# Shaping a minibinder for a Lentilactobacillus primase/polymerase protein

The starting design is an 89-residue minibinder that lays its second helix against a helical patch of the target, a bifunctional DNA primase/polymerase domain protein from Lentilactobacillus.

Target sequence: MTAHGYLDATDNLIQLGEWFDNDRQYNLGLRLADTGIVVVDIDHHTQIDGRKVLKQWQAKGMTLIPQYAEQTPHDGLHYFFKTNQKLPDKVIVPSIELKTKQIMMAPSQLDGKPYQTIKGTDLTRLSPLPAWLVNLLTSQQTAHKTLQHRLYKSWTGKLLDQLVTGTDQGQRNIYLTSLLGKLLHTGCDGDTAYSLLVFANEHLTPPLPDQEVNTIFKSLLKRALK

Starting binder: MTDEEEVIELIKEAMSLIKGAEEALDEGDKERGRELYEEASEVMADLAAEYIIFKHNASPDKQETIEAFHALQAYLTDRLKRIKERLDS

Co-folded model of the target and the binder:
């Protein structure tokens, strides 16, 4: 009764049937856009733990302390803040994102585990997003691209780089064969894979003969179709 | 041999193997039917790759040929599906 009445009374912008998780009838999403509320999503990655990043920031005087926080089902944290800035969704570092459009929150569940409030009682008394973080976000459009590139590169980013990087002369067949295998693994159409394979060959020095490229394509496509 | 000619030859080969598989099944010889089905499936995989290469390199005036090859592949694939259903029954 009170949870349902809270949603109806607090935010006409929240619509249970319109948020992005159509498969979860018990899940509550909060539309953040135009509310002045933003969420710092601190996640756990296999390589980078967002909680360790928070400790590193705090040690440098870059403090991030919310008045309302939740623990996510995957041992992450949602820190809620207010802002008068219009900010986009943004990856700040690989384990920490800013969410400005929509967010899952308590009492929603993911994989049978709930979002749980760990600090505060409601969203009426939020701290402002810290000025150091606002400054970082507003200056970061160029720096974000550089930082993301230096920290790590996604599998997809590595694949895209392979299309134009090329390889040493003695490795061209193995290079294109590996590239094509990755392209087919993405599930793209065979036409797309062939076009990109031909494109990648043009970046080799020198390119392989067309007949050799076609032999690679026929061999791997045939194998993928079995 | 041109890319177009290679596609045509693979279509002919697939049609011959598919017809043979259907005839073997009509005669009750499932072992021969399965062997021909498997050979036809190999040829159809080769055909898919050659068609993509042909289509990629085709001049604009080959659009009717591209559509015909696509329709023939769909037709032969449907016949292979029916052969497999008979083999699995």
């Amino acid at each position: 009764m009170t949870a349902h009445g809270y949603l109806d009374a607090t935010d006409n912008l929240i619509q249970l049937g319109e948020w992005f998780d159509n498969d979860r009838q018990y899940n509550l999403g909060l539309r953040l856009a135009d509310t002045g509320i933003v969420v710092v999503d601190i996640d756990h990655h296999t390589q980078i733990d967002g909680r360790k990043v928070l400790k590193q920031w705090q040690a440098k005087g870059m403090t991030l302390i919310p008045q309302y926080a939740e623990q996510t089902p995957h041992d992450g944290l949602h820190y809620f803040f207010k802002t008068n800035q219009k900010l986009p969704d943004k990856v700040i570092v690989p384990s920490i994102e800013l969410k400005t459009k929509q967010i899952m929150m308590a009492p929603s569940q993911l994989d049978g585990k709930p979002y749980q409030t760990i600090k505060g009682t409601d969203l009426t008394r939020l701290s402002p997003l810290p000025a150091w973080l606002v400054n970082l976000l507003t200056s970061q459009q160029t720096a974000h691209k550089t930082l993301q590139h230096r920290l790590y590169k996604s599998w997809t980013g590595k694949l895209l780089d392979q299309l134009v990087t090329g390889t040493d002369q003695g490795q061209r067949n193995i290079y294109l064969t590996s590239l094509l295998g990755k392209l087919l693994h993405t599930g793209c159409d065979g036409d797309t894979a062939y076009s990109l394979l031909v494109f990648a060959n043009e970046h080799l020095t020198p390119p392989l003969p067309d007949q050799e490229v076609n032999t690679i394509f026929k061999s791997l496509l045939k194998r993928a179709l079995k | 041999m041109t890319d177009e000619e290679e596609v045509i030859e693979l279509i002919k080969e697939a049609m011959s193997l598919i017809k043979g598989a259907e005839e073997a099944l009509d005669e009750g010889d499932k072992e021969r039917g399965r062997e021909l089905y498997e050979e036809a499936s190999e040829v159809m995989a080769d055909l898919a790759a050659e068609y993509i290469i042909f289509k990629h390199n085709a001049s604009p005036d080959k659009q009717e040929t591209i559509e015909a090859f696509h329709a023939l592949q769909a037709y032969l694939t449907d016949r292979l599906k029916r052969i497999k259903e008979r083999l699995d029954s």

In the middle of the interface, the binder's Ala49, Ile52 and Ile53 cover a surface built around the target's Tyr194 and Phe217. On one side, binder Glu42, Asp46 and Glu50 form salt bridges with the target's Lys218, Lys222 and Lys226. On the other, binder Lys55 pairs with target Asp191, and binder His56 rests on target Tyr194 and Ser195.

All structures and binding effects here are model predictions, and experiments might disagree. Each mutant of the binder is compared with the baseline, the best design so far.

## The central helix and its charged flanks

What does D46E + I53F do? By the model, this mutant is much less likely to bind. The longer Glu46 leaves target Lys222 for Lys218, while Phe53 meets the same residues as isoleucine did. The binder shifts, and its Ala49 comes away from target Phe217. Either the redirected acid or the bulky ring could be disturbing the fit.

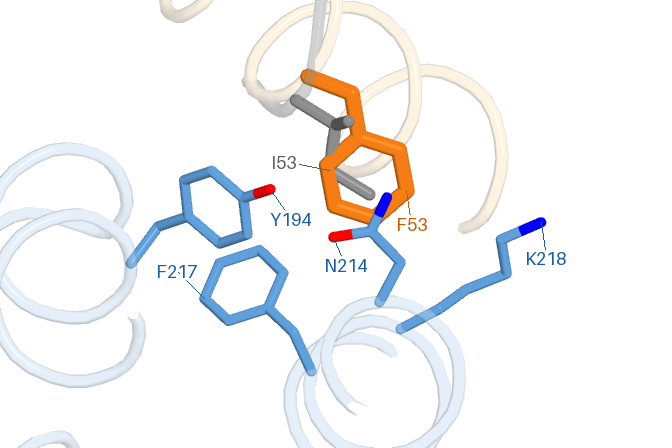
I53F beside target Tyr194, Asn214, Phe217 and Lys218, with the old side chain gray, the new one orange and the target's residues blue. Throughout, dashed lines are the polar contacts of just the one model drawn; the discussion ignores those that don't recur across predictions.

How does I53M + K55D fare? The pair is predicted to be harmful. The binder moves to another surface, where Met53 touches target Lys60 and Met62, and Asp55 meets target Leu136 and hydrogen-bonds to Gln140. Placing an acid where lysine paired with target Asp191 plausibly makes the original site less attractive.

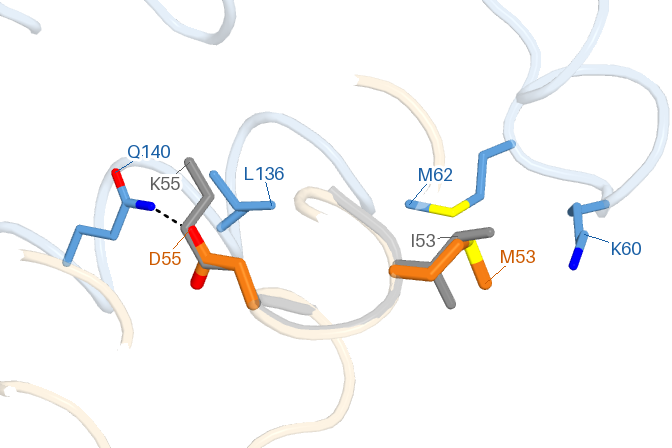
I53M + K55D with target Lys60, Met62, Leu136 and Gln140, the old binder overlaid on the new pose.

What follows from E42M + E50R? Binding becomes far less likely, by the model, which finds no reliable placement for the binder. Both glutamates formed salt bridges with target lysines. Methionine cannot do so, and Arg50 would probably repel target Lys218.

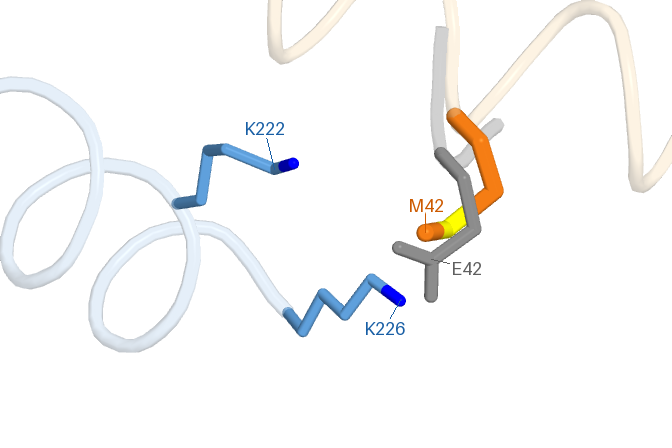
E42M with target Lys222 and Lys226.

And A45V + H56L? These changes are predicted to be very harmful. Ala45 lay against target Lys222, and His56 hydrogen-bonded to target Ser195, but the mutant's position is too uncertain to assign contacts. Valine suits helices less well than alanine, and leucine's side chain cannot hydrogen-bond, so either may contribute.

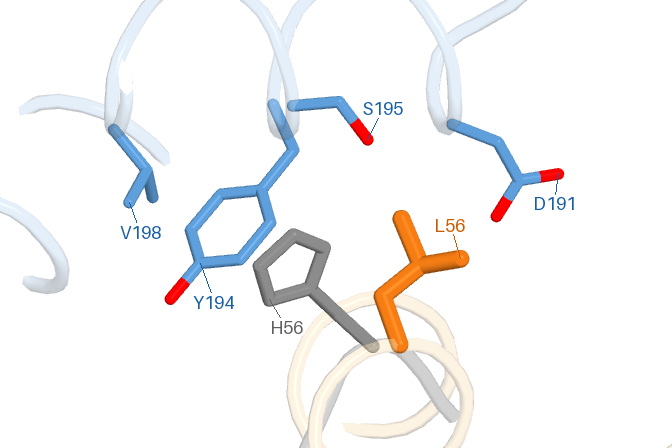
H56L overlaid on the earlier pose, near target Asp191, Tyr194, Ser195 and Val198.

## Around the target's Leu221 and Leu225

What happens with A45R + A68Y? The mutant is more likely to bind, by the model, and becomes the baseline. Where alanine touched target Lys222, the long Arg45 reaches Leu225. Binder Glu6 gains a salt bridge to target Lys218, while Glu42 loses its bridge to Lys226. Tyr68, on the binder's third helix, makes no lasting contact, so Arg45 is the likelier contributor, though neither is tested alone.

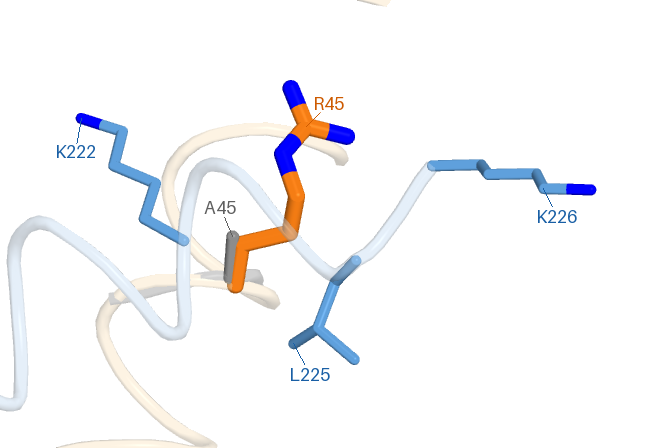
A45R with target Lys222, Leu225 and Lys226.

How does E42F + R45H compare? It is predicted to be strongly harmful. Phe42 lies against target Lys226, and His45 against Leu225 and Lys226, but the salt bridges from binder Glu42 to Lys222 and Glu6 to Lys218 disappear. Ring packing seems a poor substitute for charge pairing here.

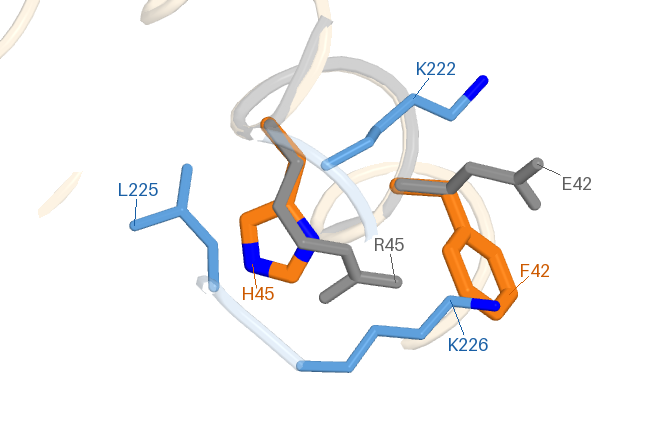
E42F + R45H near target Lys222, Leu225 and Lys226.

What about A48L + I52V? The model makes this mutant less likely to bind. Leu48 settles against target Leu221 and Leu225, which alanine only grazed. Val52 keeps isoleucine's partners, and binder Glu6 loses its salt bridge. The smaller valine may fill the space by target Tyr194 and Phe217 less well, but the contacts do not settle the cause.

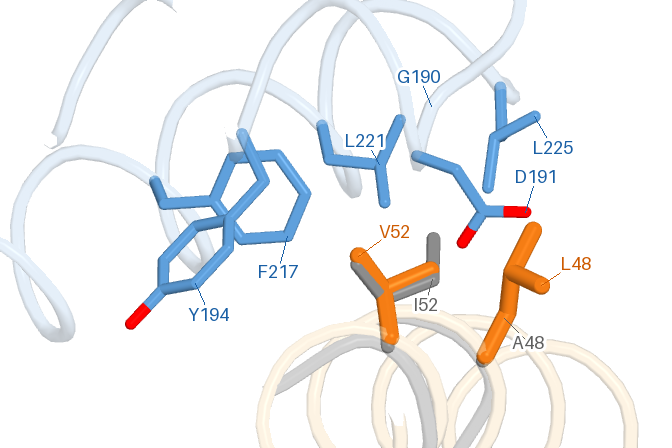
A48L + I52V with target Gly190, Asp191, Tyr194, Phe217, Leu221 and Leu225.

## The edges of the interface

What is the effect of H56Y + N57H? The pair is predicted to be helpful, and both changes join the baseline. Tyr56 keeps histidine's contacts with target Tyr194 and Ser195 and extends to Val198. His57 hydrogen-bonds to Tyr194, which asparagine hardly reached. The binder shifts and its Glu6 bridge is lost, suggesting that fuller coverage of this edge outweighs that bridge.

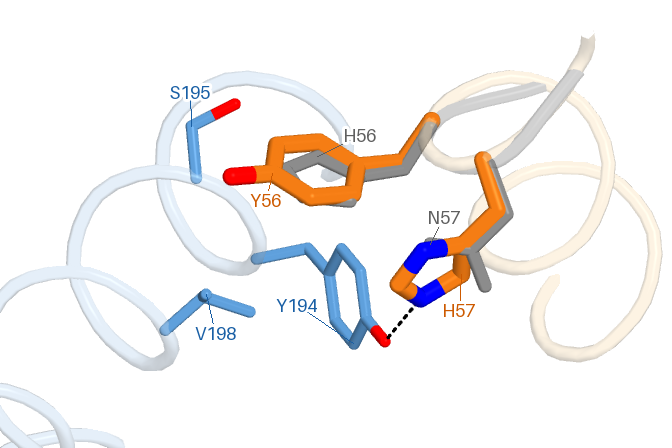
H56Y + N57H with target Tyr194, Ser195 and Val198, the old binder overlaid on the new pose.

Where does A48S + A74E lead? It is predicted to be harmless but no real gain, so the baseline stands. Although the pose moves, Ser48 only brushes target Leu221 and Leu225, as alanine did. Position 74, on the binder's third helix, has no consistent partner before or after.

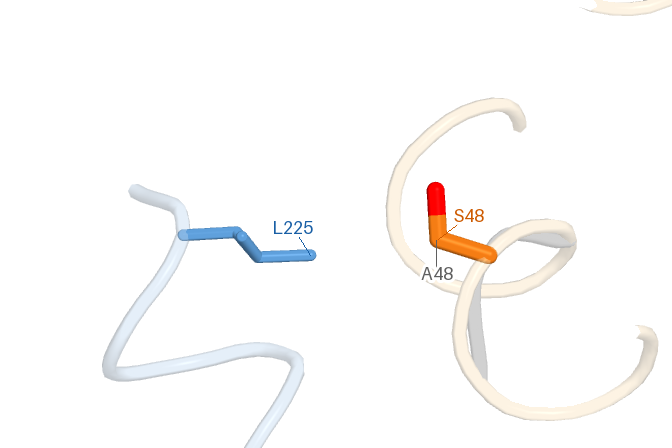
A48S beside target Leu225.

What comes of E4R + E42Y? By the model, the binder is less likely to bind. Tyr42 gives up the salt bridge to target Lys222 and scarcely reaches it. As the binder shifts, its Glu50 leans onto target Lys218 and its Ala49 leaves Leu221. Position 4, on the first helix, has no stable contact either way, which points toward the lost bridge as the cause.

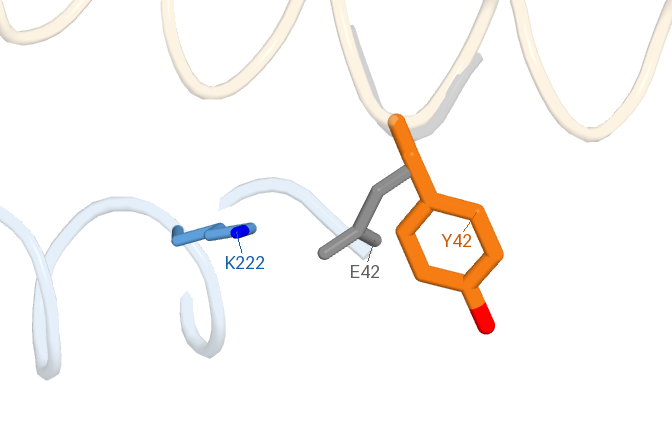
E42Y beside target Lys222.

How does D3Y + E42D turn out? This mutant is more likely to bind, by the model, and takes over as the baseline. In a shifted pose, Tyr3 on the first helix hydrogen-bonds to target Asn214, whereas Asp3 had no regular partner. The shorter Asp42 preserves the bridge to target Lys222. The gain could come from either change or both.

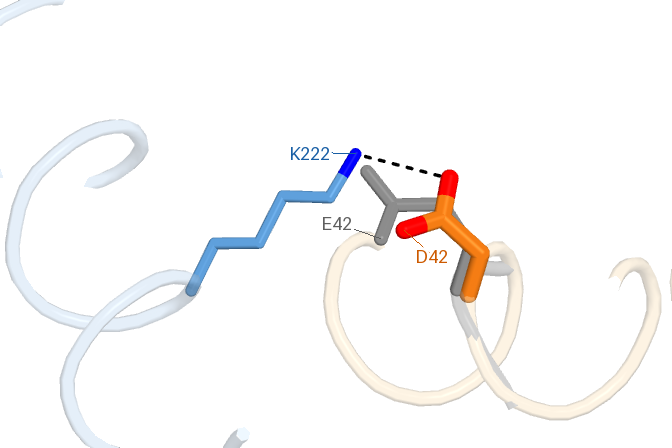
E42D beside target Lys222.

## The hydrophobic center and nearby acids

What does D42E + I52R bring? The prediction is that it is very harmful. Glu42 still pairs with target Lys222, while Arg52 gains a salt bridge to target Asp191 but loses Tyr194. Since earlier baselines carried Glu42, suspicion falls on the arginine, whose charge probably sits poorly in a largely nonpolar spot.

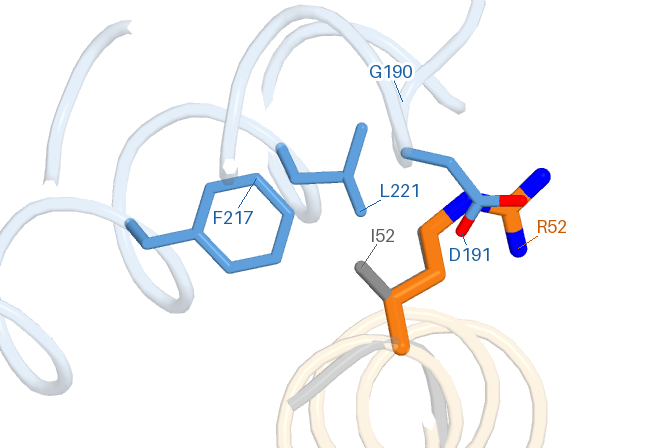
I52R with target Gly190, Asp191, Phe217 and Leu221, the old binder overlaid on the new pose.

And D46W + H57F? The model finds this mutant far less likely to bind and cannot place it with confidence. Asp46 paired with target Lys222, and His57 hydrogen-bonded to target Tyr194. Tryptophan lacks the charge and phenylalanine the polar atoms, so both interactions are presumably lost.

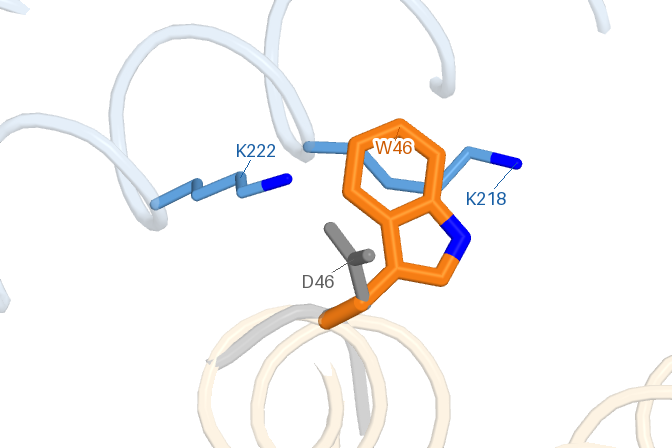
D46W overlaid on the earlier pose, near target Lys218 and Lys222.

How does the design respond to D42S + A49L? These changes are predicted to do considerable harm. Ser42 loses the bridge to target Lys222. Leu49 adds target Lys222 and Leu225 to alanine's partners, but binder Arg45 and Asp46 lose their packing against Lys226 and Lys222, respectively. The larger side chain may be holding its neighbors away from the target.

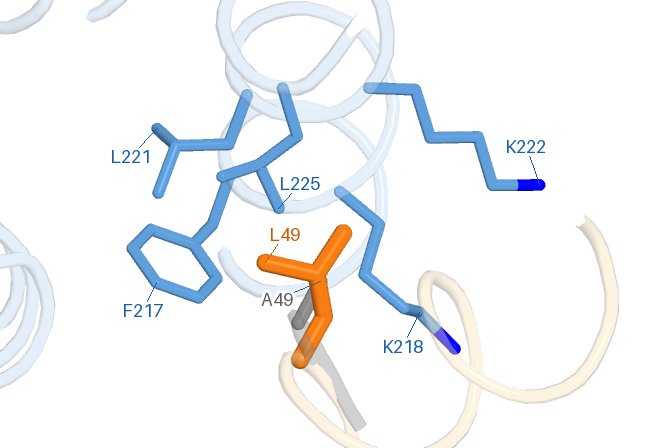
A49L among target Phe217, Lys218, Leu221, Lys222 and Leu225.

What results from E50R + I52Q? Binding is much less likely, by the model, and no dependable pose emerges. Arg50 again puts a positive charge where glutamate paired with target Lys218. Gln52 puts a polar amide where isoleucine met target Tyr194 and Phe217. Either mismatch could account for the decline.

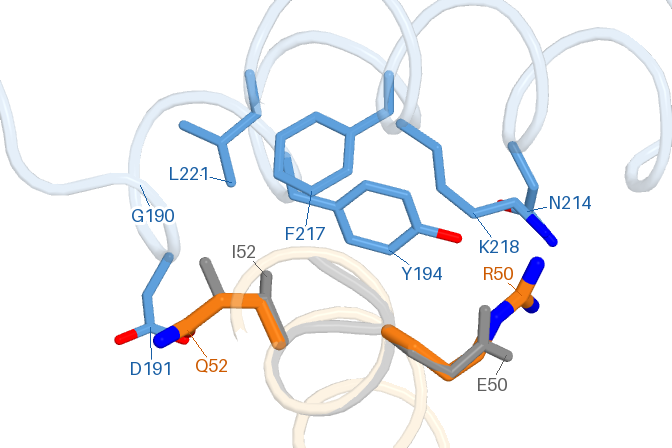
E50R + I52Q overlaid on the earlier pose, with target residues including Asp191, Tyr194, Phe217 and Lys218.

## The whole interface

The best design carries D3Y + E42D + A45R + H56Y + N57H + A68Y. By the model, it is far more likely to bind than the starting design, and its interface is predicted with confidence.

Final binder: MTYEEEVIELIKEAMSLIKGAEEALDEGDKERGRELYEEASDVMRDLAAEYIIFKYHASPDKQETIEYFHALQAYLTDRLKRIKERLDS

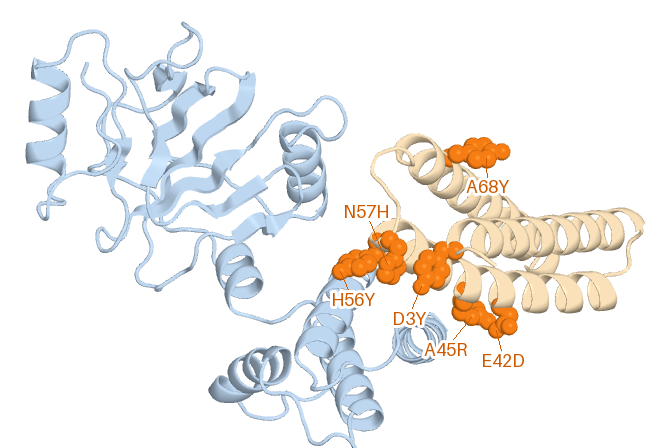
The final complex, with the target pale blue, the binder pale orange and the side chains that differ from the start as orange spheres.

Because changes come in pairs, preferences at single positions are inferences. The predictions favor a nonpolar center on the binder's second helix, with a small Ala49 beside Ile52 and Ile53, covering target Tyr194 and Phe217. Around it they favor complementary charges: acids at binder positions 42, 46 and 50 for target Lys222 and Lys218, and Lys55 for target Asp191.

At the edges, they favor binder side chains with reach or hydrogen-bonding groups: Arg45 toward target Leu225, Tyr56 toward Val198, His57 toward Tyr194 and Tyr3 toward Asn214. They disfavor removing or reversing the paired charges, adding bulk at binder positions 49 and 53, and making position 52 smaller, polar or charged, even when the mutant gains new contacts.